The binder, a nanobody, covers a mixed patch on a DUF3168 domain-containing protein from Halomonas. Basic arginines and acidic glutamates lie close together there, a greasy strand runs along one side, and loops with several glycines fill in between. Structures and outcomes alike are computational: binding effects were predicted by scoring modelled interfaces, and nothing was measured. Residues are numbered sequentially along each chain.

Target sequence: MSALDLLNNHLAGLPALDGVQRIFYRWYDEDVAQGAPPFLLLRPDGGGIENELMQQPDVRLAVCFDYPHECDAAINAIKDFLIQNHTAPGVCNFEILASPTGPFLLNNERNISQMTVRVWT
Starting nanobody sequence: EVQLLESGGGLVQPGGSLRLSCAASGRTSNLIEMAWFRQAPGKERELVSEISDGDNIIYADSVKGRFTISRDNSKNTLYLQMNSLKPEDTAVYYCNAEYQYGRRLMIYWGQGTLVTVSS

The two are predicted to dock like this:
């Protein structure tokens, strides 16, 4: 099970993510279009050459919503959940590498907030 | 406004090499990251390589050791050196760039350049 899968599964059932689509790697124009559902994107985030091993991969999370306060609520809920629940089967630590950034406005005026998590396996 | 223009695609034999370029023009300050994606016929677009602010680099497993991403900040140009090309590398290669202007994140895609690897 990949680090992306481990983190995605760990966040399953989090109420702040109810109704939020899970997508991987990169959003496209249709994902951010007006009327599209909110999403949580998970992707690899480079952690240096020696950190390309699967033992401590970094995962970038991005949440996209219509309004900035929704992004704030969702990304902070994920942050708070990981602080309180920093282990899972196969993971000895979910480490938040930096405070969330955003919310940012996209070309189509939807909002994105981001955070990077190191998954220690 | 930023425009991304890819070049360098073409027909090449297996084992050959190509170098792709992506020239960015317009409001090119405040770059966060640039990337190469590719889309083979009938497949989803996938990340090939990315270079971010602070020069963190990501490669897809399928291209590690064969492809090298680089950026010339003085020319606002992204490069992809592709060596030891295989038929499965056949795809349209897209440049992607992300810029931040205050609280605004601007994401741009190029039109793509076709790479065909066949004998």
């Amino acid at each position: 099970m990949s680090a992306l899968d481990l983190l995605n599964n760990h966040l399953a059932g989090l109420p702040a993510l109810d109704g939020v689509q899970r997508i991987f790697y990169r959003w496209y124009d249709e994902d951010v279009a007006q009327g599209a559902p909110p999403f949580l994107l998970l992707r690899p985030d480079g952690g240096g050459i020696e950190n390309e091993l699967m033992q401590q991969p970094d995962v970038r999370l991005a949440v996209c919503f219509d309004y900035p306060h929704e992004c704030d609520a969702a990304i902070n809920a994920i942050k708070d959940f990981l602080i309180q629940n920093h282990t899972a089967p196969g993971v000895c630590n979910f480490e938040i590498l930096a405070s969330p950034t955003g919310p940012f406005l996209l070309n189509n005026e939807r909002n994105i907030s981001q955070m990077t998590v190191r998954v220690w396996t | 406004e930023v425009q991304l223009l890819e070049s360098g695609g073409g027909l090449v034999q297996p084992g050959g090499s190509l170098r792709l370029s992506c020239a960015a023009s317009g409001r090119t300050s405040n770059l966060i990251e640039m990337a190469w994606f590719r889309q083979a016929p009938g497949k989803e677009r996938e990340l090939v390589s990315e270079i971010s602010d602070g020069d963190n680099i990501i490669y897809a497993d399928s291209v590690k050791g064969r492809f090298t991403i680089s950026r010339d900040n003085s020319k606002n140009t992204l490069y992809l050196q592709m060596n030891s090309l295989k038929p499965e590398d056949t795809a349209v290669y897209y440049c992607n760039a992300e810029y931040q202007y205050g609280r605004r994140l601007m994401i741009y895609w190029g039109q793509g350049t076709l790479v065909t690897v066949s004998s």

In the starting model, binder Glu33 and Glu50 formed salt bridges with target Arg43, and Glu33 also reached target Arg60. Binder Ile58 lay against target Pro44, Asp45 and Gly46, and binder Lys64 paired with target Glu52. In the third loop (CDR3), binder Arg103 and Leu105 each bonded backbone to backbone with target Leu105, and binder Arg104 made a salt bridge with target Glu109. This was the first working design.

The first variant carried N56Q/R104Y/L105V/M106Y, and it came out behind the working design in the prediction. Before the edits, binder Asn56 had only slight contact with target Gly46, Arg104 paired with Glu109, Leu105 covered Phe104 and Leu106, and Met106 rested on Asn107. The model of the variant was too uncertain to show what replaced these contacts. Losing the positive charge opposite Glu109 may have contributed, but the four edits cannot be separated. The working design was unchanged.

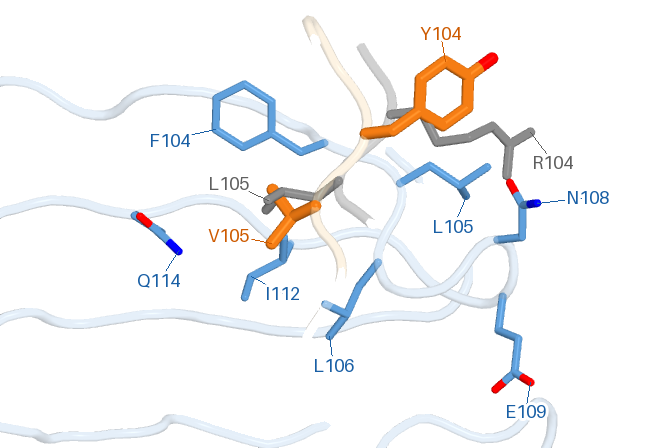
Close-up of L105V and R104Y near target Phe104, Leu105 and Glu109, with the old side chains gray, the new ones orange and the target's residues blue. These views use one predicted model apiece and draw its polar contacts as dashes; the discussion ignores those that don't recur across predictions.

The E50Q/R103I variant was predicted to bind better, and it became the working design. At position 50 in CDR2, the salt bridge with target Arg43 gave way to a side-chain hydrogen bond to the backbone of Pro44. Ile103 kept the backbone bonding with target Leu105 and added side-chain contact with it, a plausible gain for a greasy residue beside another. Elsewhere, binder Glu98 took up a salt bridge with Arg43 and Asn96 a hydrogen bond with Arg26, while Glu33 let go of Arg60. The prediction does not say which edit mattered more.

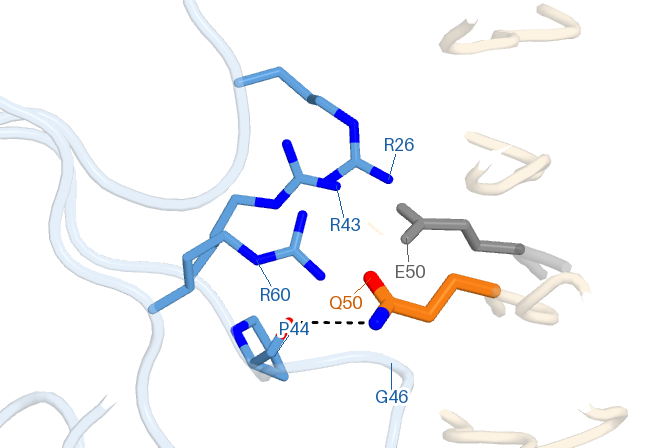
Close-up of E50Q near target Arg43 and Pro44.

G102A/L105H, both in CDR3, came out far behind in the prediction. Gly102 had only grazed target Phe104, whereas Leu105 bonded through its backbone to target Leu105 and covered Leu106. The variant's modelled pose was not reliable enough to compare contacts. A polar histidine is probably a poorer match than leucine for this greasy strand, though the alanine may also have played a part. The working design stayed in place.

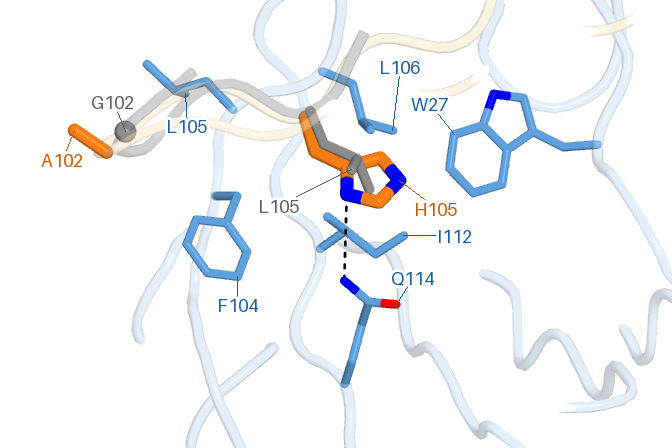
Close-up of L105H and G102A near target Phe104, Leu105 and Leu106.

I58S/I103Y was also predicted to bind much worse, and neither edit was kept. In the working design, binder Ile58 lay against target Pro44, and Ile103 combined backbone bonding with side-chain contact at target Leu105. No trustworthy arrangement emerged for the replacements. Serine offers less greasy surface than isoleucine, which may explain part of the drop; the share due to tyrosine is unknown.

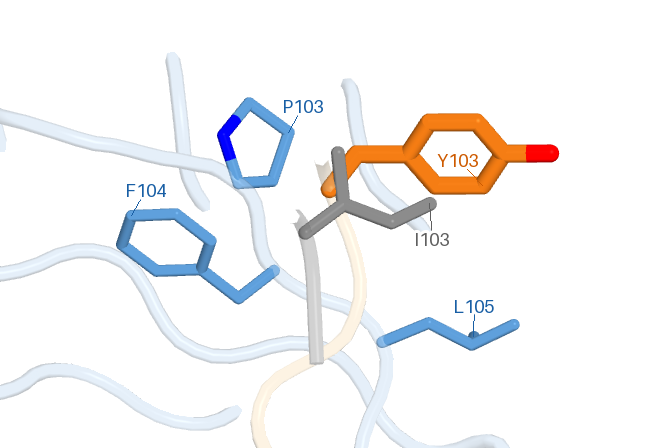
Close-up of I103Y near target Phe104 and Leu105.

Y59W, a single edit at the end of CDR2, came out ahead in the prediction and was carried forward. Tyr59 had made no lasting contact with the target. Trp59 bonded backbone to backbone with target Asn51 and Leu53 and lay over Asn51 and Glu52, perhaps because its larger side chain offered more surface. Its neighbors moved closer too: binder Leu47 and Ile58 now touched Leu53, and Asp61 formed a hydrogen bond to the backbone of Met54.

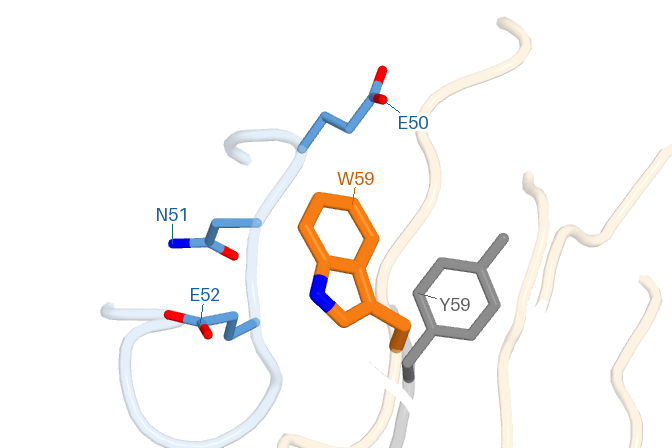
Close-up of Y59W near target Glu50, Asn51 and Glu52.

With I58R alone, predicted binding became far worse, and the working design kept Ile58. The isoleucine had been nestled against target Leu53 and Gln56. Arg58 turned instead to Pro44 and Glu50, forming a salt bridge with the glutamate. Binder Trp59 lost its backbone bonding with Leu53, and Ser52 lost its hydrogen bond to the backbone of Gly46. The new charge pair apparently did not repay the loss of greasy contact at this position.

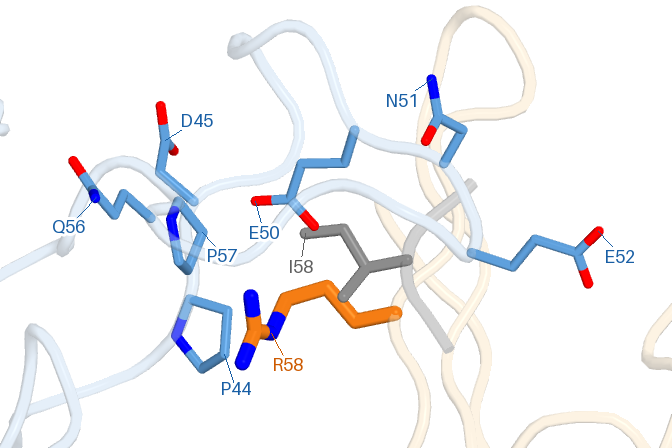
Close-up of I58R near target Pro44, Glu50 and Gln56.

The S52Y/Q100M variant fell far behind in the prediction. Ser52, in CDR2, had rested on target Gly46 and bonded to its backbone; Gln100, in CDR3, made only passing contact with Phe104. The variant's pose was left unresolved, so its contacts explain little. Tyrosine's bulk may have been hard to fit where a small serine had sat close to the target. Both original residues remained.

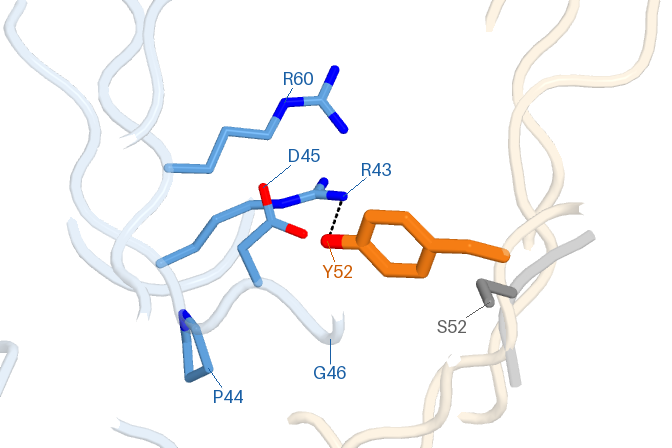
Close-up of S52Y near target Asp45, Gly46 and Arg60.

Q50F/W59K/I103M/L105V was predicted to bind far worse, and the working design was retained. Phe50 touched target Arg43 and Pro44 but gave up the hydrogen bond to the Pro44 backbone. Lys59 kept only faint contact with Asn51 and Leu53, where Trp59 had both bonded and packed. Met103 and Val105 preserved the backbone bonding with target Leu105, and Val105 still covered Phe104 and Leu106. The clearest loss was therefore at position 59, although the edits were not isolated.

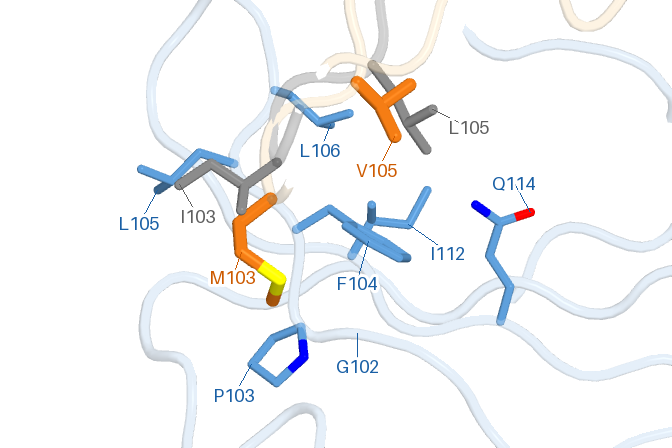
Close-up of L105V and I103M near target Phe104, Leu105 and Leu106.

S52R/N56S came out far behind as well, leaving the working design as it was. Arg52 gained a salt bridge and a hydrogen bond with target Asp45, but it also sat near the like-charged Arg60. Ser56 lost the hydrogen bonds that Asn56 had made to the backbones of Gly46 and Gly48. Trp59 also lost its backbone bonding with Leu53. Repulsion between the two arginines may have offset the new attraction.

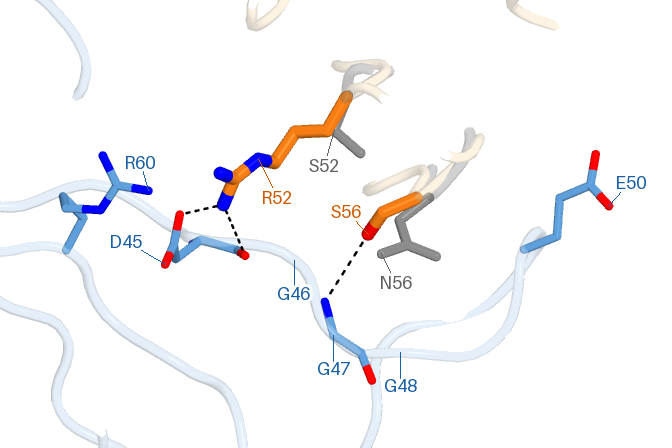
Close-up of S52R and N56S near target Asp45, Gly46, Gly48 and Arg60.

For E33S/D55F/I58F/G102H, the prediction was again much worse, and none of the edits was adopted. Ser33 had little left of the salt bridges that Glu33 made with target Arg26 and Arg43. Phe55 and His102 found no lasting contact, while Phe58 shifted from Leu53 and Gln56 to Pro44, Gln55 and Pro57. Removing a negative charge that faced two arginines is a likely cost, but it cannot be separated from the other three edits.

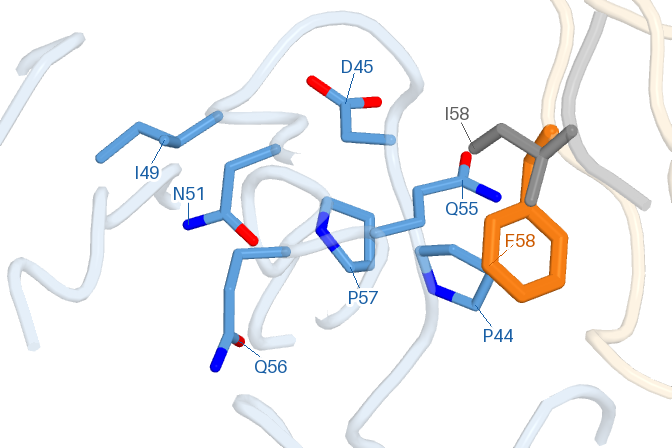
Close-up of I58F near target Pro44, Gln55, Gln56 and Pro57.

N56G/I58V/W59R/I103N was predicted to bind better than the working design and replaced it. Arg59 kept the backbone bonding with target Asn51 and Leu53 and added salt bridges with Glu50 and Glu52, a sensible match of opposite charges. Val58 still covered Pro44, Leu53 and Gln56. Gly56 gave up hydrogen bonds to the glycine loop, yet neighboring Ile57 gained backbone bonding with Ile49. Asn103 kept its backbone bonding but lost side-chain contact with target Leu105. The gain belongs to the four edits together.

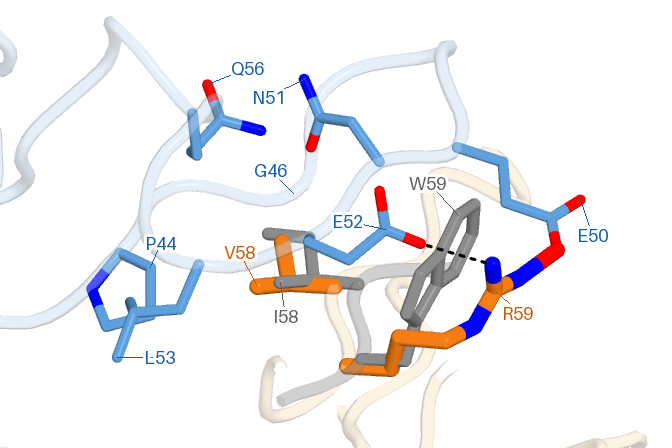
Close-up of I58V and W59R near target Pro44, Glu50, Glu52 and Leu53.

G56V/R59F/N96D/I107F came out far behind in the prediction, so the working design did not change. Phe59 lost all lasting contact, including the salt bridges with target Glu50 and Glu52. Asp96 exchanged a hydrogen bond with Arg26 for a salt bridge, and Phe107 widened its contact to Leu106. Val56 rested on Gly46, while Ile57 lost its bonding with Ile49. The uncharged residue at position 59 offers a reasonable, though unproven, explanation.

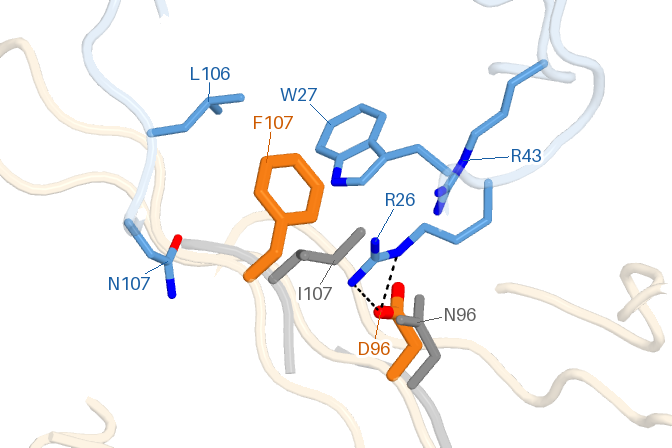
Close-up of I107F and N96D near target Arg26, Trp27, Leu106 and Asn107.

G56L/M106N was predicted to bind far worse and was not taken up. Leu56 made more contact with target Gly46 than Gly56 had, but Ile57 beside it lost its backbone bonding with both Ile49 and Asn51. Asn106 kept only a light touch on Asn107, where Met106 had rested. The bulkier residue at position 56 may have disturbed its neighbor, though the change at 106 could also have counted.

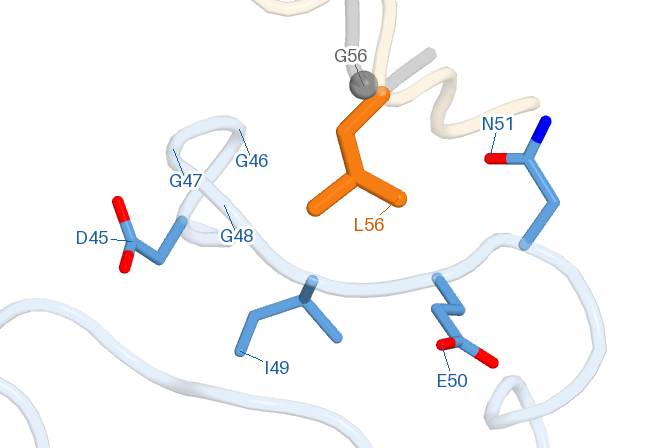
Close-up of G56L near target Gly46, Ile49 and Asn51.

The V58I/N103R variant ranked behind in the prediction, by a plain rather than a large margin, and the working design held. Ile58 touched the same target residues as Val58: Pro44, Leu53 and Gln56. Arg103 kept the backbone bonding with target Leu105. Ser52 regained its hydrogen bond to the Gly46 backbone, while Ile57 lost its bonding with Ile49. These mixed changes do not clearly account for the result.

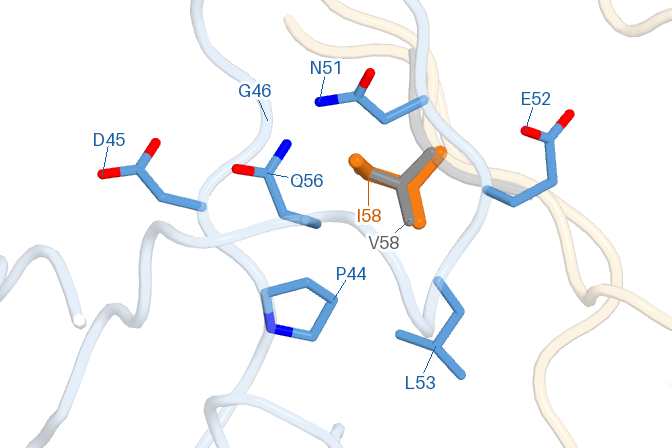
Close-up of V58I near target Pro44, Leu53 and Gln56.

Q50E, made alone, was predicted to bind far worse, and Gln50 stayed. Glu50 replaced the hydrogen bond to the target's Pro44 backbone with a salt bridge to Arg26. Binder Ile57 then lost its bonding with Ile49, Asp61 its bond to the Met54 backbone, and Ile107 its contact with Arg26. An added charge pair evidently did not make up for these losses in the model.

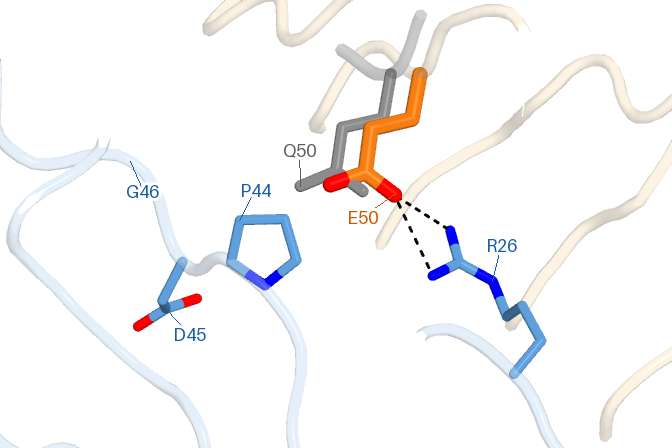
Close-up of Q50E near target Arg26 and Pro44.

Q50E/R59Y/N103R/R104Y likewise came out far behind, and the working design stood. Here binder Glu50 paired with target Arg43. Tyr59 retained only slight contact with Glu50 of the target, losing the salt bridges and backbone bonding that Arg59 had provided. Arg103 kept its backbone bonding, and Tyr104 still lay against target Leu105. The loss of positive charge at position 59 is a likely contributor, alongside the return of glutamate at 50.

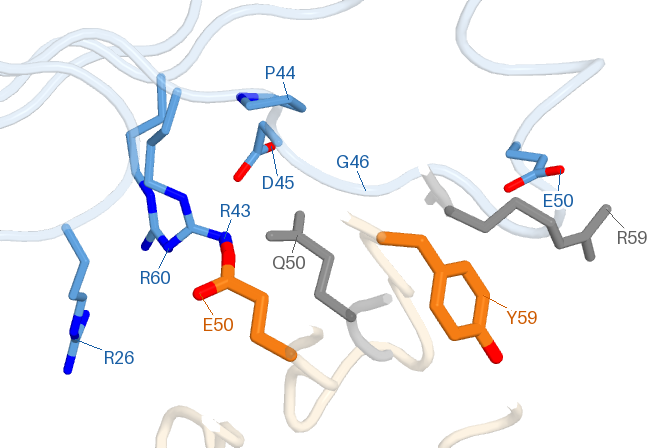
Close-up of R59Y and Q50E near target Arg43, Pro44 and Glu50.

The best design overall was therefore the N56G/I58V/W59R/I103N variant, which differs from the start by E50Q, N56G, I58V, Y59R and R103N. It was predicted to bind far better than the starting nanobody, with a confidently modelled interface.

Final nanobody sequence: EVQLLESGGGLVQPGGSLRLSCAASGRTSNLIEMAWFRQAPGKERELVSQISDGDGIVRADSVKGRFTISRDNSKNTLYLQMNSLKPEDTAVYYCNAEYQYGNRLMIYWGQGTLVTVSS

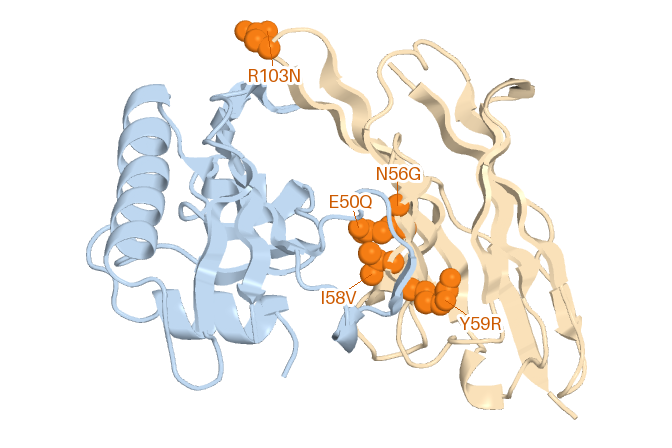
The whole final complex, with the target pale blue, the binder pale orange and the side chains that differ from the start shown as orange spheres.

For this target, the predictions favored a CDR2 that follows the edge from Pro44 to Leu53. Position 50 suited a neutral, polar glutamine: glutamate alone was far worse despite forming salt bridges. Position 58 favored compact, greasy valine or isoleucine, and arginine alone was far worse. At position 59, tryptophan improved on tyrosine by itself; arginine, facing Glu50 and Glu52, arrived within a better-ranked group, so its own share is unknown. Lysine, phenylalanine and tyrosine there all lost contact in poorly ranked combinations. Small residues seemed safest at 52 and 56, though the bulky ones were only tried alongside other edits.

In CDR3, the predictions favored keeping Leu105 against the greasy strand and preserving the backbone bonding at 103, which several side chains allowed. Glu33 and Glu98 suited the target's arginines. The main thing to avoid was buying a new salt bridge at the expense of close packing or backbone bonding.